The target is a GIN domain-containing protein from Vibrio, and the sequence used here may cover just one domain of it. Its binding site is a polar surface of asparagine-rich strands, bordered by loops rich in glycine.

Target sequence: NFHLAVNGAGKSSLLGQVEHLSVSLNGAAQVDASALESQTGKVKVNGSGLVRLNVSSELNAKVNGSGRIEYVGEPKSLEAKVNGVGSISLMQ

Starting design, a 90-residue minibinder: SDFIIAIFENPKYEDLRDKLIDLMEKELSKEEFVKFVNILTSSNFSKEEEVIKTFKENGVKKIETYYKLVEKFEEFLEKQGIKPEDIKLN

Predicted structure:
């Protein structure tokens, strides 16, 4: 399991493999975890930041504000909620 | 009421932050909600005066909305047995 909490601004890139990924982003940072292969992901963006992730089984994603969550993979279970004017979408 | 700052900036209060954001969604218009969340999460504040100034600079015309929100969250904390003075930046 891997848990990442990011407060503020900046850019991060993650790579590797985990079973369960949890990301909590508060602010305007960018977290690119599209090269981190995860089975399940739980992602929350509060503010205007961006999280990219790669999930194969389950994704639970929430945006509060104007941020974005982008994912790759074909999770069999997807729960997504946007409060505000942000987005949760499949990366092209 | 500097405790609002601590809730957004100290990682140990992530659960309270979630509750405060839920209250903000319930009590604010969509435009206000986006502004409050974006501002409170994007800046390093040390005093409530800085938060209020930043809200006004970003088009929040009725700052009473912020004070009403703080009052309602204080009521929530009291019901949970949590004292605002115990919520600190570090």
């Amino acid at each position: 399991n891997f848990h990442l909490a990011v407060n503020g601004a900046g850019k991060s890139s993650l790579l590797g493999q985990v079973e369960h990924l949890s990301v909590s982003l508060n602010g305007a940072a960018q977290v690119d975890a599209s090269a981190l292969e995860s089975q399940t992901g739980k992602v929350k963006v509060n503010g205007s930041g961006l999280v990219r992730l790669n999930v194969s089984s389950e994704l639970n994603a929430k945006v509060n504000g104007s941020g974005r969550i982008e994912y790759v993979g074909e999770p069999k279970s997807l729960e997504a909620k946007v409060n505000g004017v942000g987005s949760i979408s499949l990366m092209q | 009421s500097d405790f609002i700052i601590a809730i957004f900036e100290n990682p140990k209060y992530e659960d309270l932050r979630d509750k405060l954001i839920d209250l903000m969604e319930k009590e604010l218009s969509k435009e206000e909600f986006v502004k409050f969340v974006n501002i409170l999460t994007s800046s390093n504040f040390s005093k409530e005066e800085e938060v209020i100034k930043t809200f006004k600079e970003n088009g929040v015309k009725k700052i009473e909305t912020y004070y009403k929100l703080v009052e309602k969250f204080e009521e929530f904390l009291e019901k949970q047995g949590i004292k605002p003075e115990d919520i600190k930046l570090n």

At the start, the binder's second helix lies against the strands. Its Glu14, Arg17 and Glu25 hydrogen-bond to target Ser24, Asn26 and Asn83, respectively, while Asp18 and Asp22 form salt bridges with target Lys44 and Lys62. Binder Ile21 covers target asparagines together with Phe33 and Val37 of the third helix, which also reaches the loops.

All structures and outcomes described here are computed, by predicting each complex and assessing its interface, and none is measured. Each mutant is built from the running best and compared with it.

## Mutant 1: D18V, K30H, F33T

With D18V, K30H and F33T, predicted affinity decreases sharply. In the starting design, binder Asp18 pairs with target Lys44, Lys30 hydrogen-bonds to the backbone of target Gly84, and Phe33 rests on target Asn64 and Asn83. The mutant cannot be placed reliably, so its contacts are unknown. Losing a charge and an aromatic ring could both matter, but their effects cannot be separated.

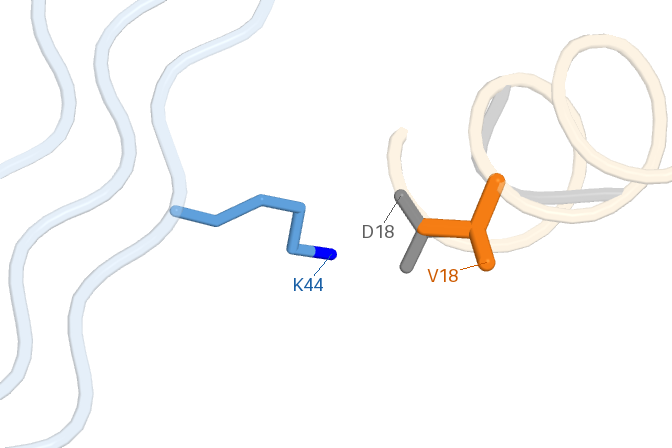
D18V near target Lys44, with the mutant laid onto the earlier pose, the old side chain in gray, the new one in orange and the target's residue in blue. Each close-up shows one of several predicted models, with close polar atoms joined by dashes; the text counts only contacts that most of the models share.

## Mutant 2: D18N, E25K, F33L

The combination D18N, E25K and F33L is strongly disfavored by the calculation, and no dependable binding geometry emerges. Asparagine lacks the charge that paired with target Lys44, lysine reverses the charge beside target Asn83, and leucine removes the flat ring lying over target Asn64 and Asn83. Any of these may contribute.

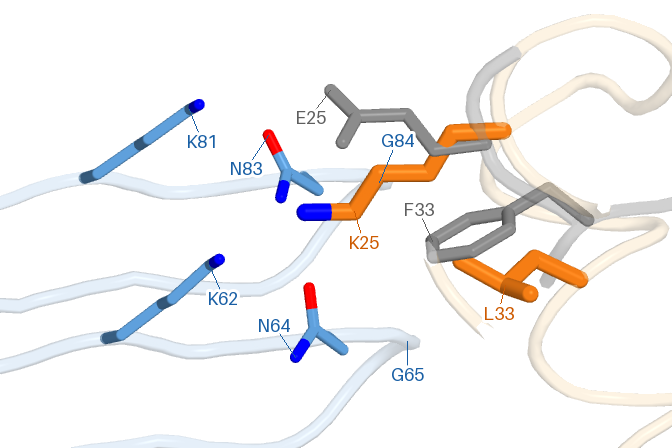
F33L and E25K, overlaid on the earlier pose, near target Lys62, Asn64, Lys81 and Asn83.

## Mutant 3: R17Q, T41S, S42D

R17Q, T41S and S42D make the modelled interaction stronger. Binder Gln17 hydrogen-bonds to target Asn26, as arginine did, and also to Asn46. Ser41 keeps threonine's contact with target Asn46 and adds a backbone-to-backbone hydrogen bond with target Gly27. Where Ser42 had no steady partner, Asp42 lies against Gly27 and bonds to the backbone and side chain of target Ser48.

A carboxylate suits a loop offering backbone NH and hydroxyl donors, though no replacement can be credited alone. Binder Glu25 and Val34 lose some packing. All three replacements are carried forward.

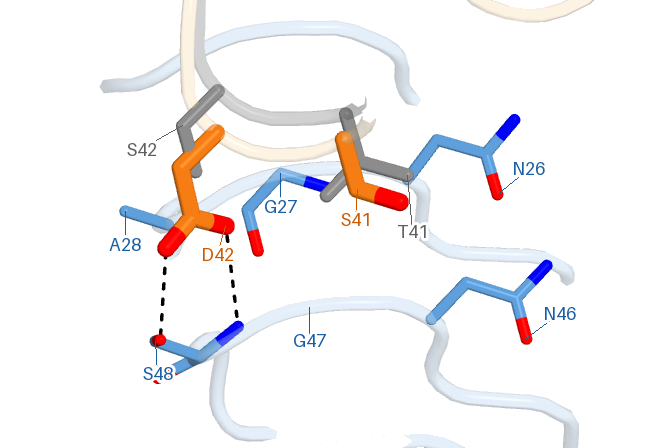
T41S and S42D beside target Asn26, Gly27, Asn46 and Ser48.

## Mutant 4: E9D, P11S, E14N

After E9D, P11S and E14N, the modelled interaction gets much weaker. In the running best, the backbone of binder Glu9 bonds to target Asn7, Pro11 only grazes that residue, and Glu14 engages target Ser24 and Lys44. The mutant's placement is uncertain. One possible cause is that the shorter, neutral Asn14 cannot keep the salt bridge to Lys44.

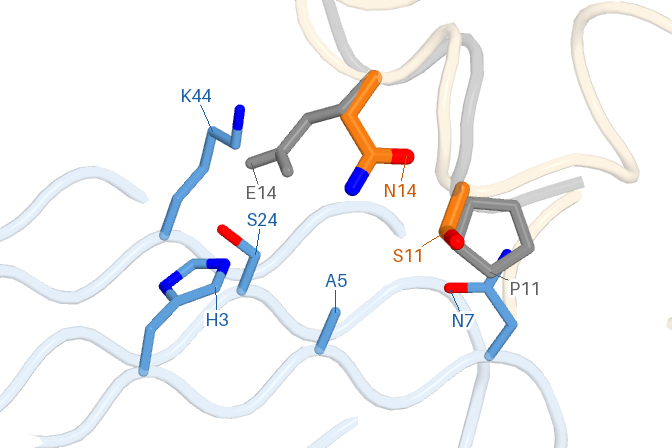
E14N and P11S, superimposed on the earlier pose, near target Ala5, Asn7, Ser24 and Lys44.

## Mutant 5: F33Y

On its own, F33Y decreases predicted affinity. Binder Tyr33 still leans on target Asn83, but hydrogen-bonds to target Asn64 where phenylalanine packed against it. Binder Glu25 regains packing with Asn83, while Val37 loses its contact with target Asn46. The hydroxyl may disturb the local fit by more than its hydrogen bond repays.

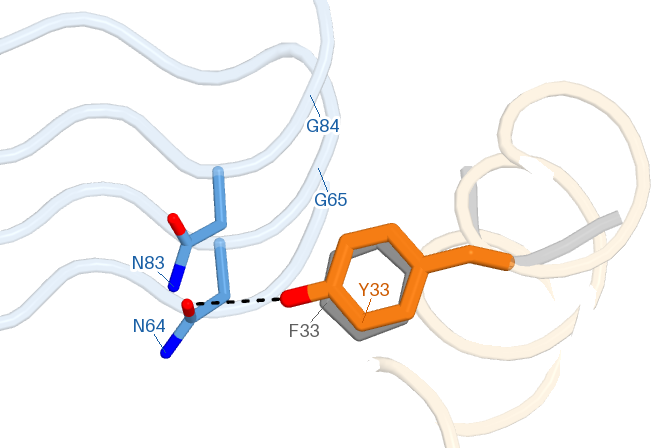
F33Y among target Asn64, Gly65, Asn83 and Gly84.

## Mutant 6: P11F

The single replacement P11F increases predicted affinity. Proline in this binder loop hardly reaches target Asn7, whereas phenylalanine spreads across target Ala5, Val6, Asn7, Ser24 and Asn26. A broad ring probably suits this patch because it can cover the strands and their small or flat side chains. Phe11 joins the running best.

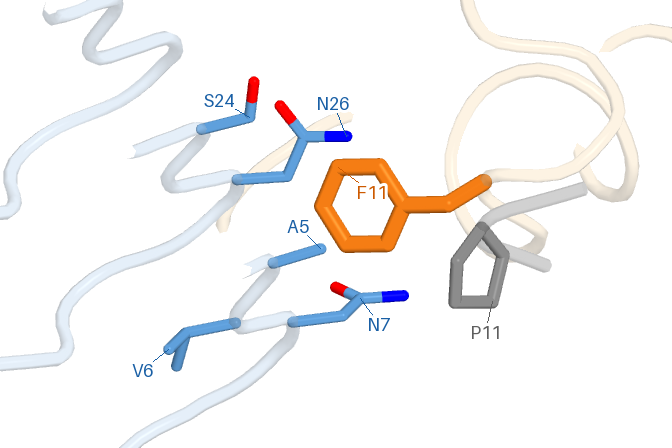
P11F with target Ala5, Val6, Asn7, Ser24 and Asn26.

## Mutant 7: E25D, N38V, D42E

Together, E25D, N38V and D42E bring a large decrease in predicted affinity, with no trustworthy model of the complex. Beforehand, binder Glu25, Asn38 and Asp42 hydrogen-bond to target Asn83, Ser66 and Ser48, respectively. Valine's side chain cannot make such bonds, and both acids change length, so a poorer match to the serine loops is plausible but unproven.

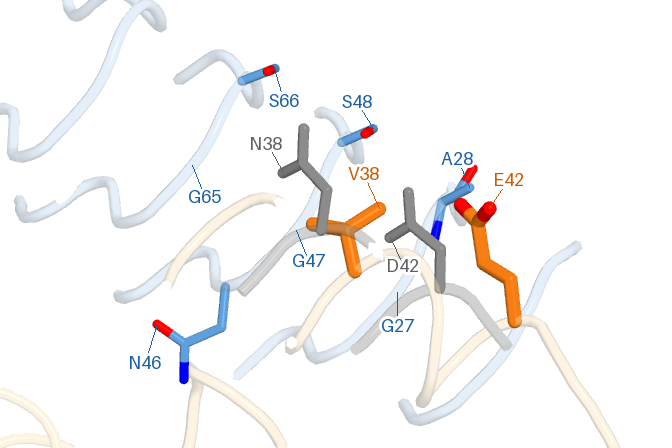
D42E and N38V, laid onto the earlier pose, near target Gly27, Gly47, Ser48 and Ser66.

## Mutant 8: F36Y, N38D

The pair F36Y and N38D is favored by the calculation. Binder position 36 has no steady target contact with either ring. Asp38, like the asparagine before it, sits against target Gly47 and bonds to the backbone and side chain of target Ser66. Elsewhere, binder Glu25 regains packing with target Asn83.

These contacts do little to explain the gain. A charged acceptor might hold the loop better, or tyrosine might act within the binder. Both replacements are kept.

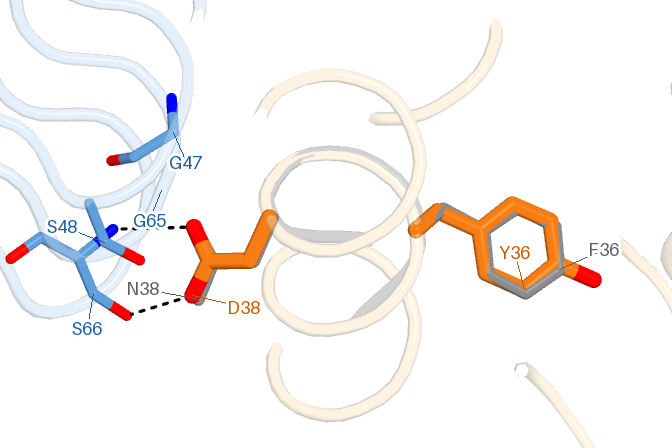
N38D and F36Y, shown with target Gly47, Ser48, Gly65 and Ser66.

## Mutant 9: E14A, D42A

Predicted affinity falls steeply with E14A and D42A. Neither alanine keeps a steady contact, so binder position 14 lets go of target Ser24 and Lys44, and position 42 of target Gly27 and Ser48. Binder Ser41 gains contacts with target Asn26 and the Asn46 backbone, without making up the loss. At least one of the acids appears important.

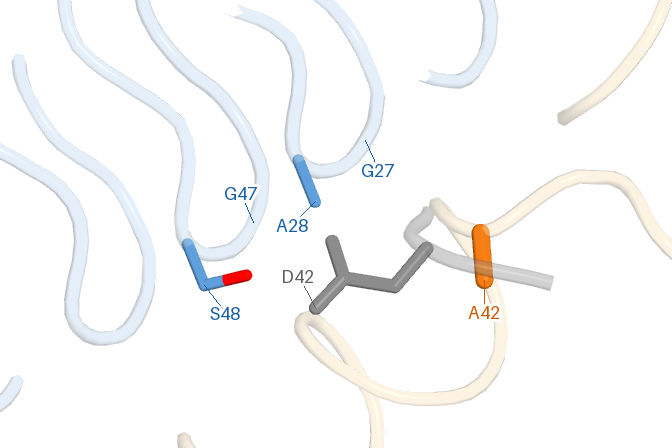
D42A beside target Gly27, Ala28, Gly47 and Ser48.

## Mutant 10: E14I, V34Q

E14I with V34Q leaves the modelled interaction far weaker and the binder's position unresolved. Isoleucine cannot reproduce the polar bonds of binder Glu14 to target Ser24 and Lys44. Glutamine puts a longer, polar chain where Val34 fits against target Gly65, Gly84 and Val85. Either mismatch could be responsible.

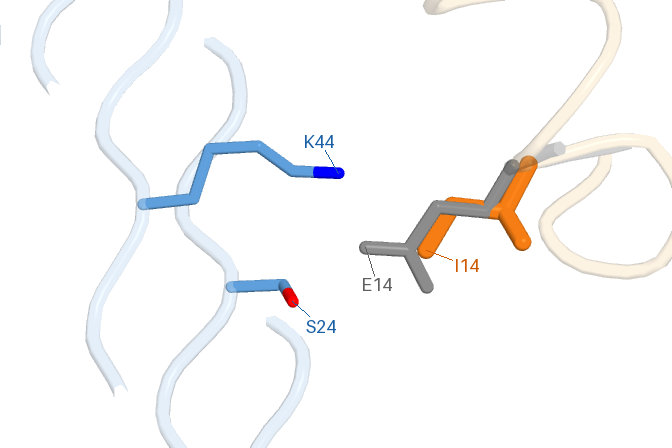
E14I, overlaid on the earlier pose, near target Ser24 and Lys44.

## Mutant 11: Q17R, D18P, K30R

The calculation heavily disfavors Q17R, D18P and K30R, and finds no convincing arrangement. The replacements affect binder Gln17's bonds to target Asn26 and Asn46, Asp18's salt bridge to target Lys44, and Lys30's contact with target Gly84. Proline is a reasonable suspect, since it removes the charge and tends to disrupt helices, but it is not tested alone.

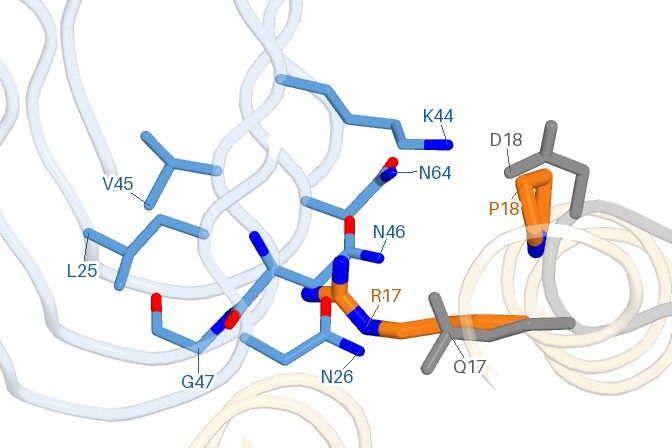
Q17R and D18P, placed on the earlier pose, near target Asn26, Lys44, Asn46 and Asn64.

## Mutant 12: K30R, D42N

With K30R and D42N, the modelled interaction gets weaker. Binder Arg30 hydrogen-bonds to the backbone of target Gly84, where lysine simply rested against that residue. Asn42 retains aspartate's contacts with target Gly27 and Ser48, and binder Glu25 loses packing with target Asn83. The contacts offer no clear explanation, although a neutral amide may accept weaker hydrogen bonds than a carboxylate.

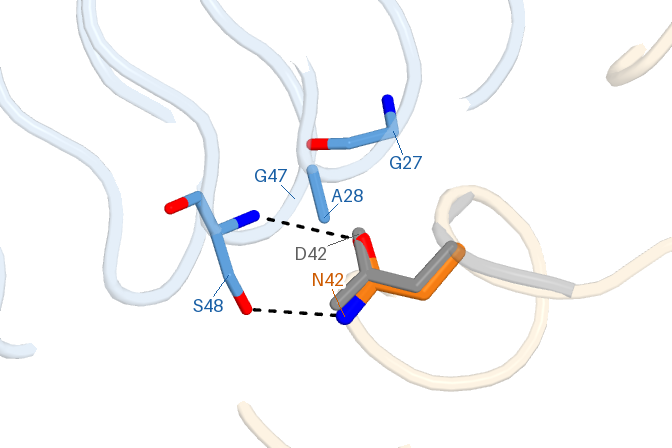
D42N next to target Gly27, Ala28, Gly47 and Ser48.

## Mutant 13: F8H, I21R, E25K

F8H, I21R and E25K greatly decrease predicted affinity, and the new contacts cannot be assigned. Binder Phe8 bonds to target Asn26 through its backbone, which histidine could in principle also do. Arginine, however, puts a long, charged chain where Ile21 covers target Asn46 and Asn64, and lysine replaces the acid beside target Asn83. Added positive charge may be unwelcome on a face that already carries lysines.

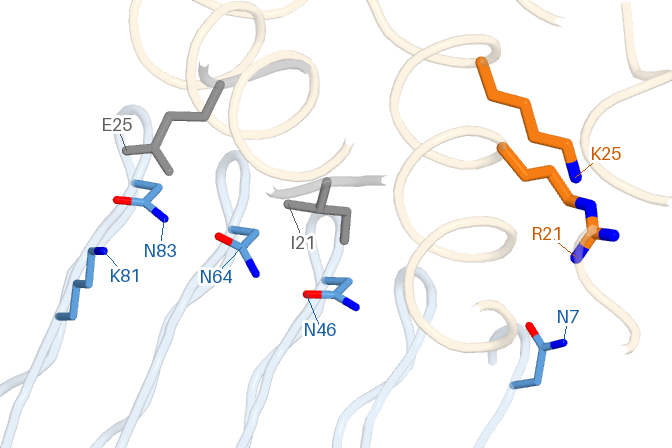
I21R and E25K, laid onto the earlier pose, near target Asn46, Asn64, Lys81 and Asn83.

## Mutant 14: K30N

K30N alone is strongly disfavored by the calculation. Lys30, in the binder's third helix, lies against target Gly84, while asparagine only brushes Gly84 and Val85. The shorter side chain probably lacks the reach to cover this loop, though the penalty is large for so modest a change in contacts.

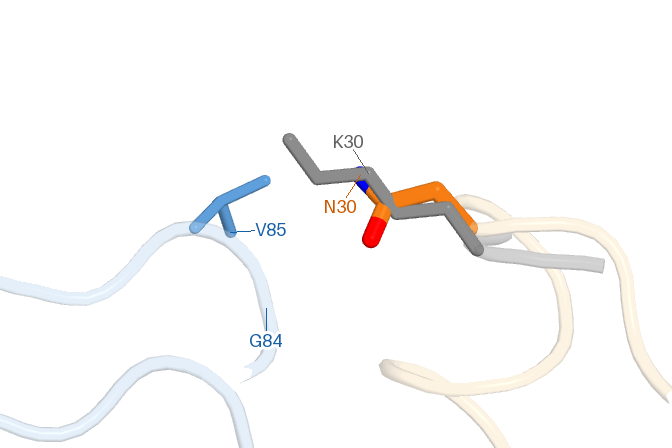
K30N near target Gly84 and Val85.

## Mutant 15: I21S, V37N

Introducing I21S and V37N makes the modelled interaction much weaker, with no well-defined binding mode. Binder Ile21 and Val37 converge from neighboring helices onto target Asn46 and Asn64. Polar replacements might seem a natural match for asparagines, but the result suggests that close nonpolar packing serves better here, and it may also support the binder's fold.

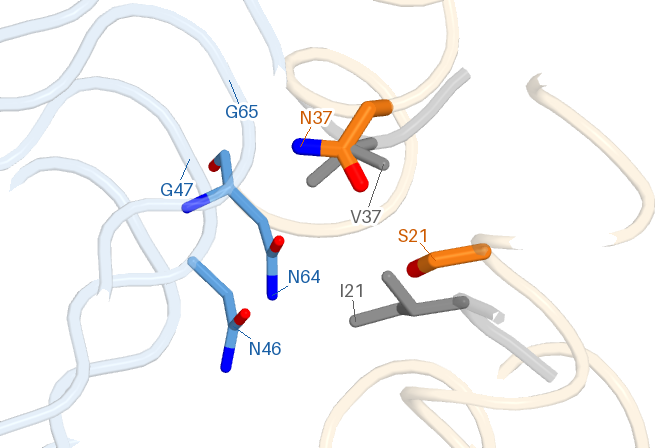
V37N and I21S with target Asn46, Gly47, Asn64 and Gly65.

## Mutant 16: I21Y, E25D

Predicted affinity decreases greatly with I21Y and E25D. Binder Tyr21 still covers target Asn46 and Asn64, and Asp25 touches target Asn83 without the former hydrogen bond. Binder Asp22, Lys30 and Phe33 gain contacts with target Lys62, Val85 and Gly84, respectively. Meanwhile, binder Phe8 and Gln17 lose hydrogen bonds to target Asn26, and Glu9 loses its bond to target Asn7. The bulkier ring may tip the binder toward one end of the site.

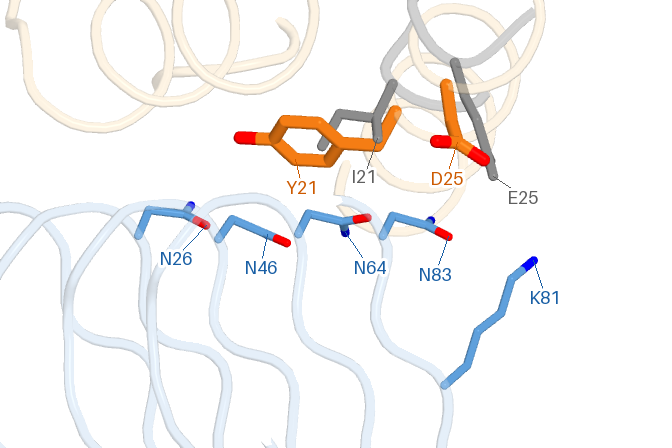
I21Y and E25D among target Asn26, Asn46, Asn64, Lys81 and Asn83.

## Mutant 17: E25D

By itself, E25D leaves predicted affinity essentially unchanged, and the running best keeps Glu25. The shorter acid gives up the hydrogen bond to target Asn83 and scarcely reaches it, so that bond appears dispensable. This points to I21Y as the main cause of the previous mutant's loss.

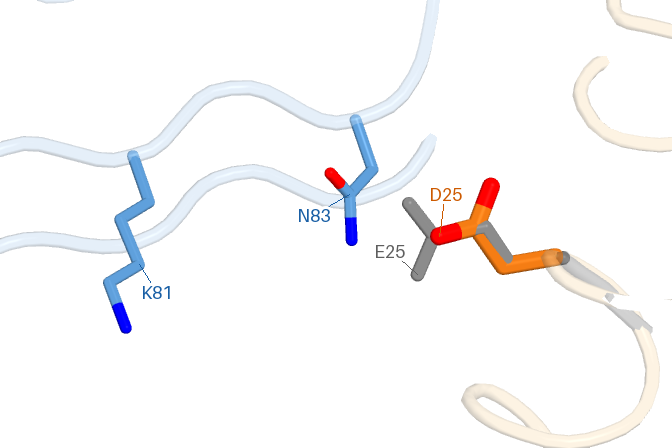
E25D beside target Lys81 and Asn83.

## Mutant 18: N10H, E14Q

N10H combined with E14Q is heavily disfavored by the calculation, and the complex cannot be modelled with confidence. Binder Asn10 has only a marginal contact with target Asn7, whereas Glu14 bonds to target Ser24 and pairs with Lys44. Glutamine keeps the length but not the charge, which suggests that the salt bridge matters, although histidine could also disturb the binder's loop.

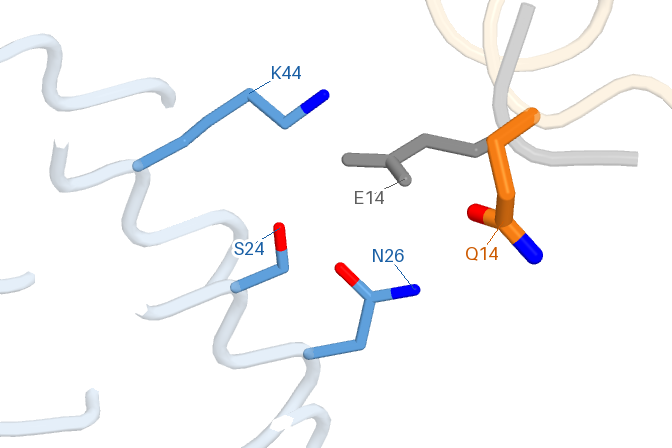
E14Q, superimposed on the earlier pose, near target Ser24, Asn26 and Lys44.

## Mutant 19: D18Q, E25I

With D18Q and E25I, the modelled interaction gets far weaker. Binder Gln18 makes a hydrogen bond to target Lys44 in place of the salt bridge, and Ile25 touches target Asn83 without bonding to it. Binder Phe33 gains contact with target Gly84, while Ile21 loses target Asn46. Since the hydrogen bond at position 25 appears dispensable, the lost charge pair is the likelier cause, though isoleucine may carry its own cost.

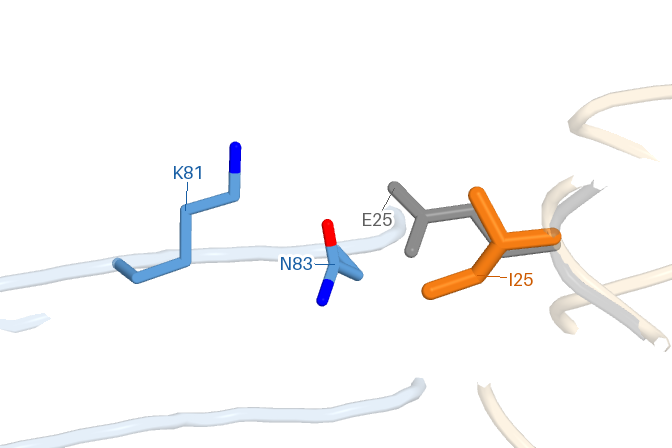
E25I next to target Lys81 and Asn83.

## What this target wants

The best design overall is mutant 8, which carries P11F, R17Q, F36Y, N38D, T41S and S42D. Its predicted affinity is far higher than that of the starting design.

Final sequence: SDFIIAIFENFKYEDLQDKLIDLMEKELSKEEFVKYVDILSDSNFSKEEEVIKTFKENGVKKIETYYKLVEKFEEFLEKQGIKPEDIKLN

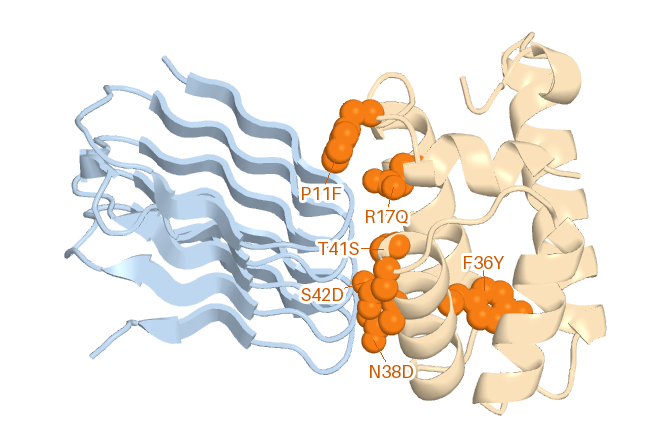
The whole final complex, with the target in pale blue, the binder in pale orange and the side chains that differ from the start as orange spheres.

The predictions favor covering the target's polar strands with well-fitted nonpolar side chains. Phenylalanine at binder positions 11 and 33 has the most direct support, from single replacements. Compact aliphatic residues appear to suit positions 21 and 37, over target Asn46 and Asn64, and position 34, against the glycine-rich loops.

Around this packing, the predictions favor acids at binder positions 14 and 18, facing target Lys44, and aspartates at 38 and 42, facing target Ser66 and Ser48. Binder Gln17 and the backbone at positions 8, 9 and 41 add hydrogen bonds. These side-chain preferences are inferred from combined replacements and are less certain. Lysine is preferred at position 30, beside target Gly84, while position 25 accepts either acid.

The changes to avoid, according to the calculations, are neutralizing the acids that face Lys44 or the serine loops, making position 21 bulky or polar, shortening Lys30 to asparagine, and adding a hydroxyl to Phe33.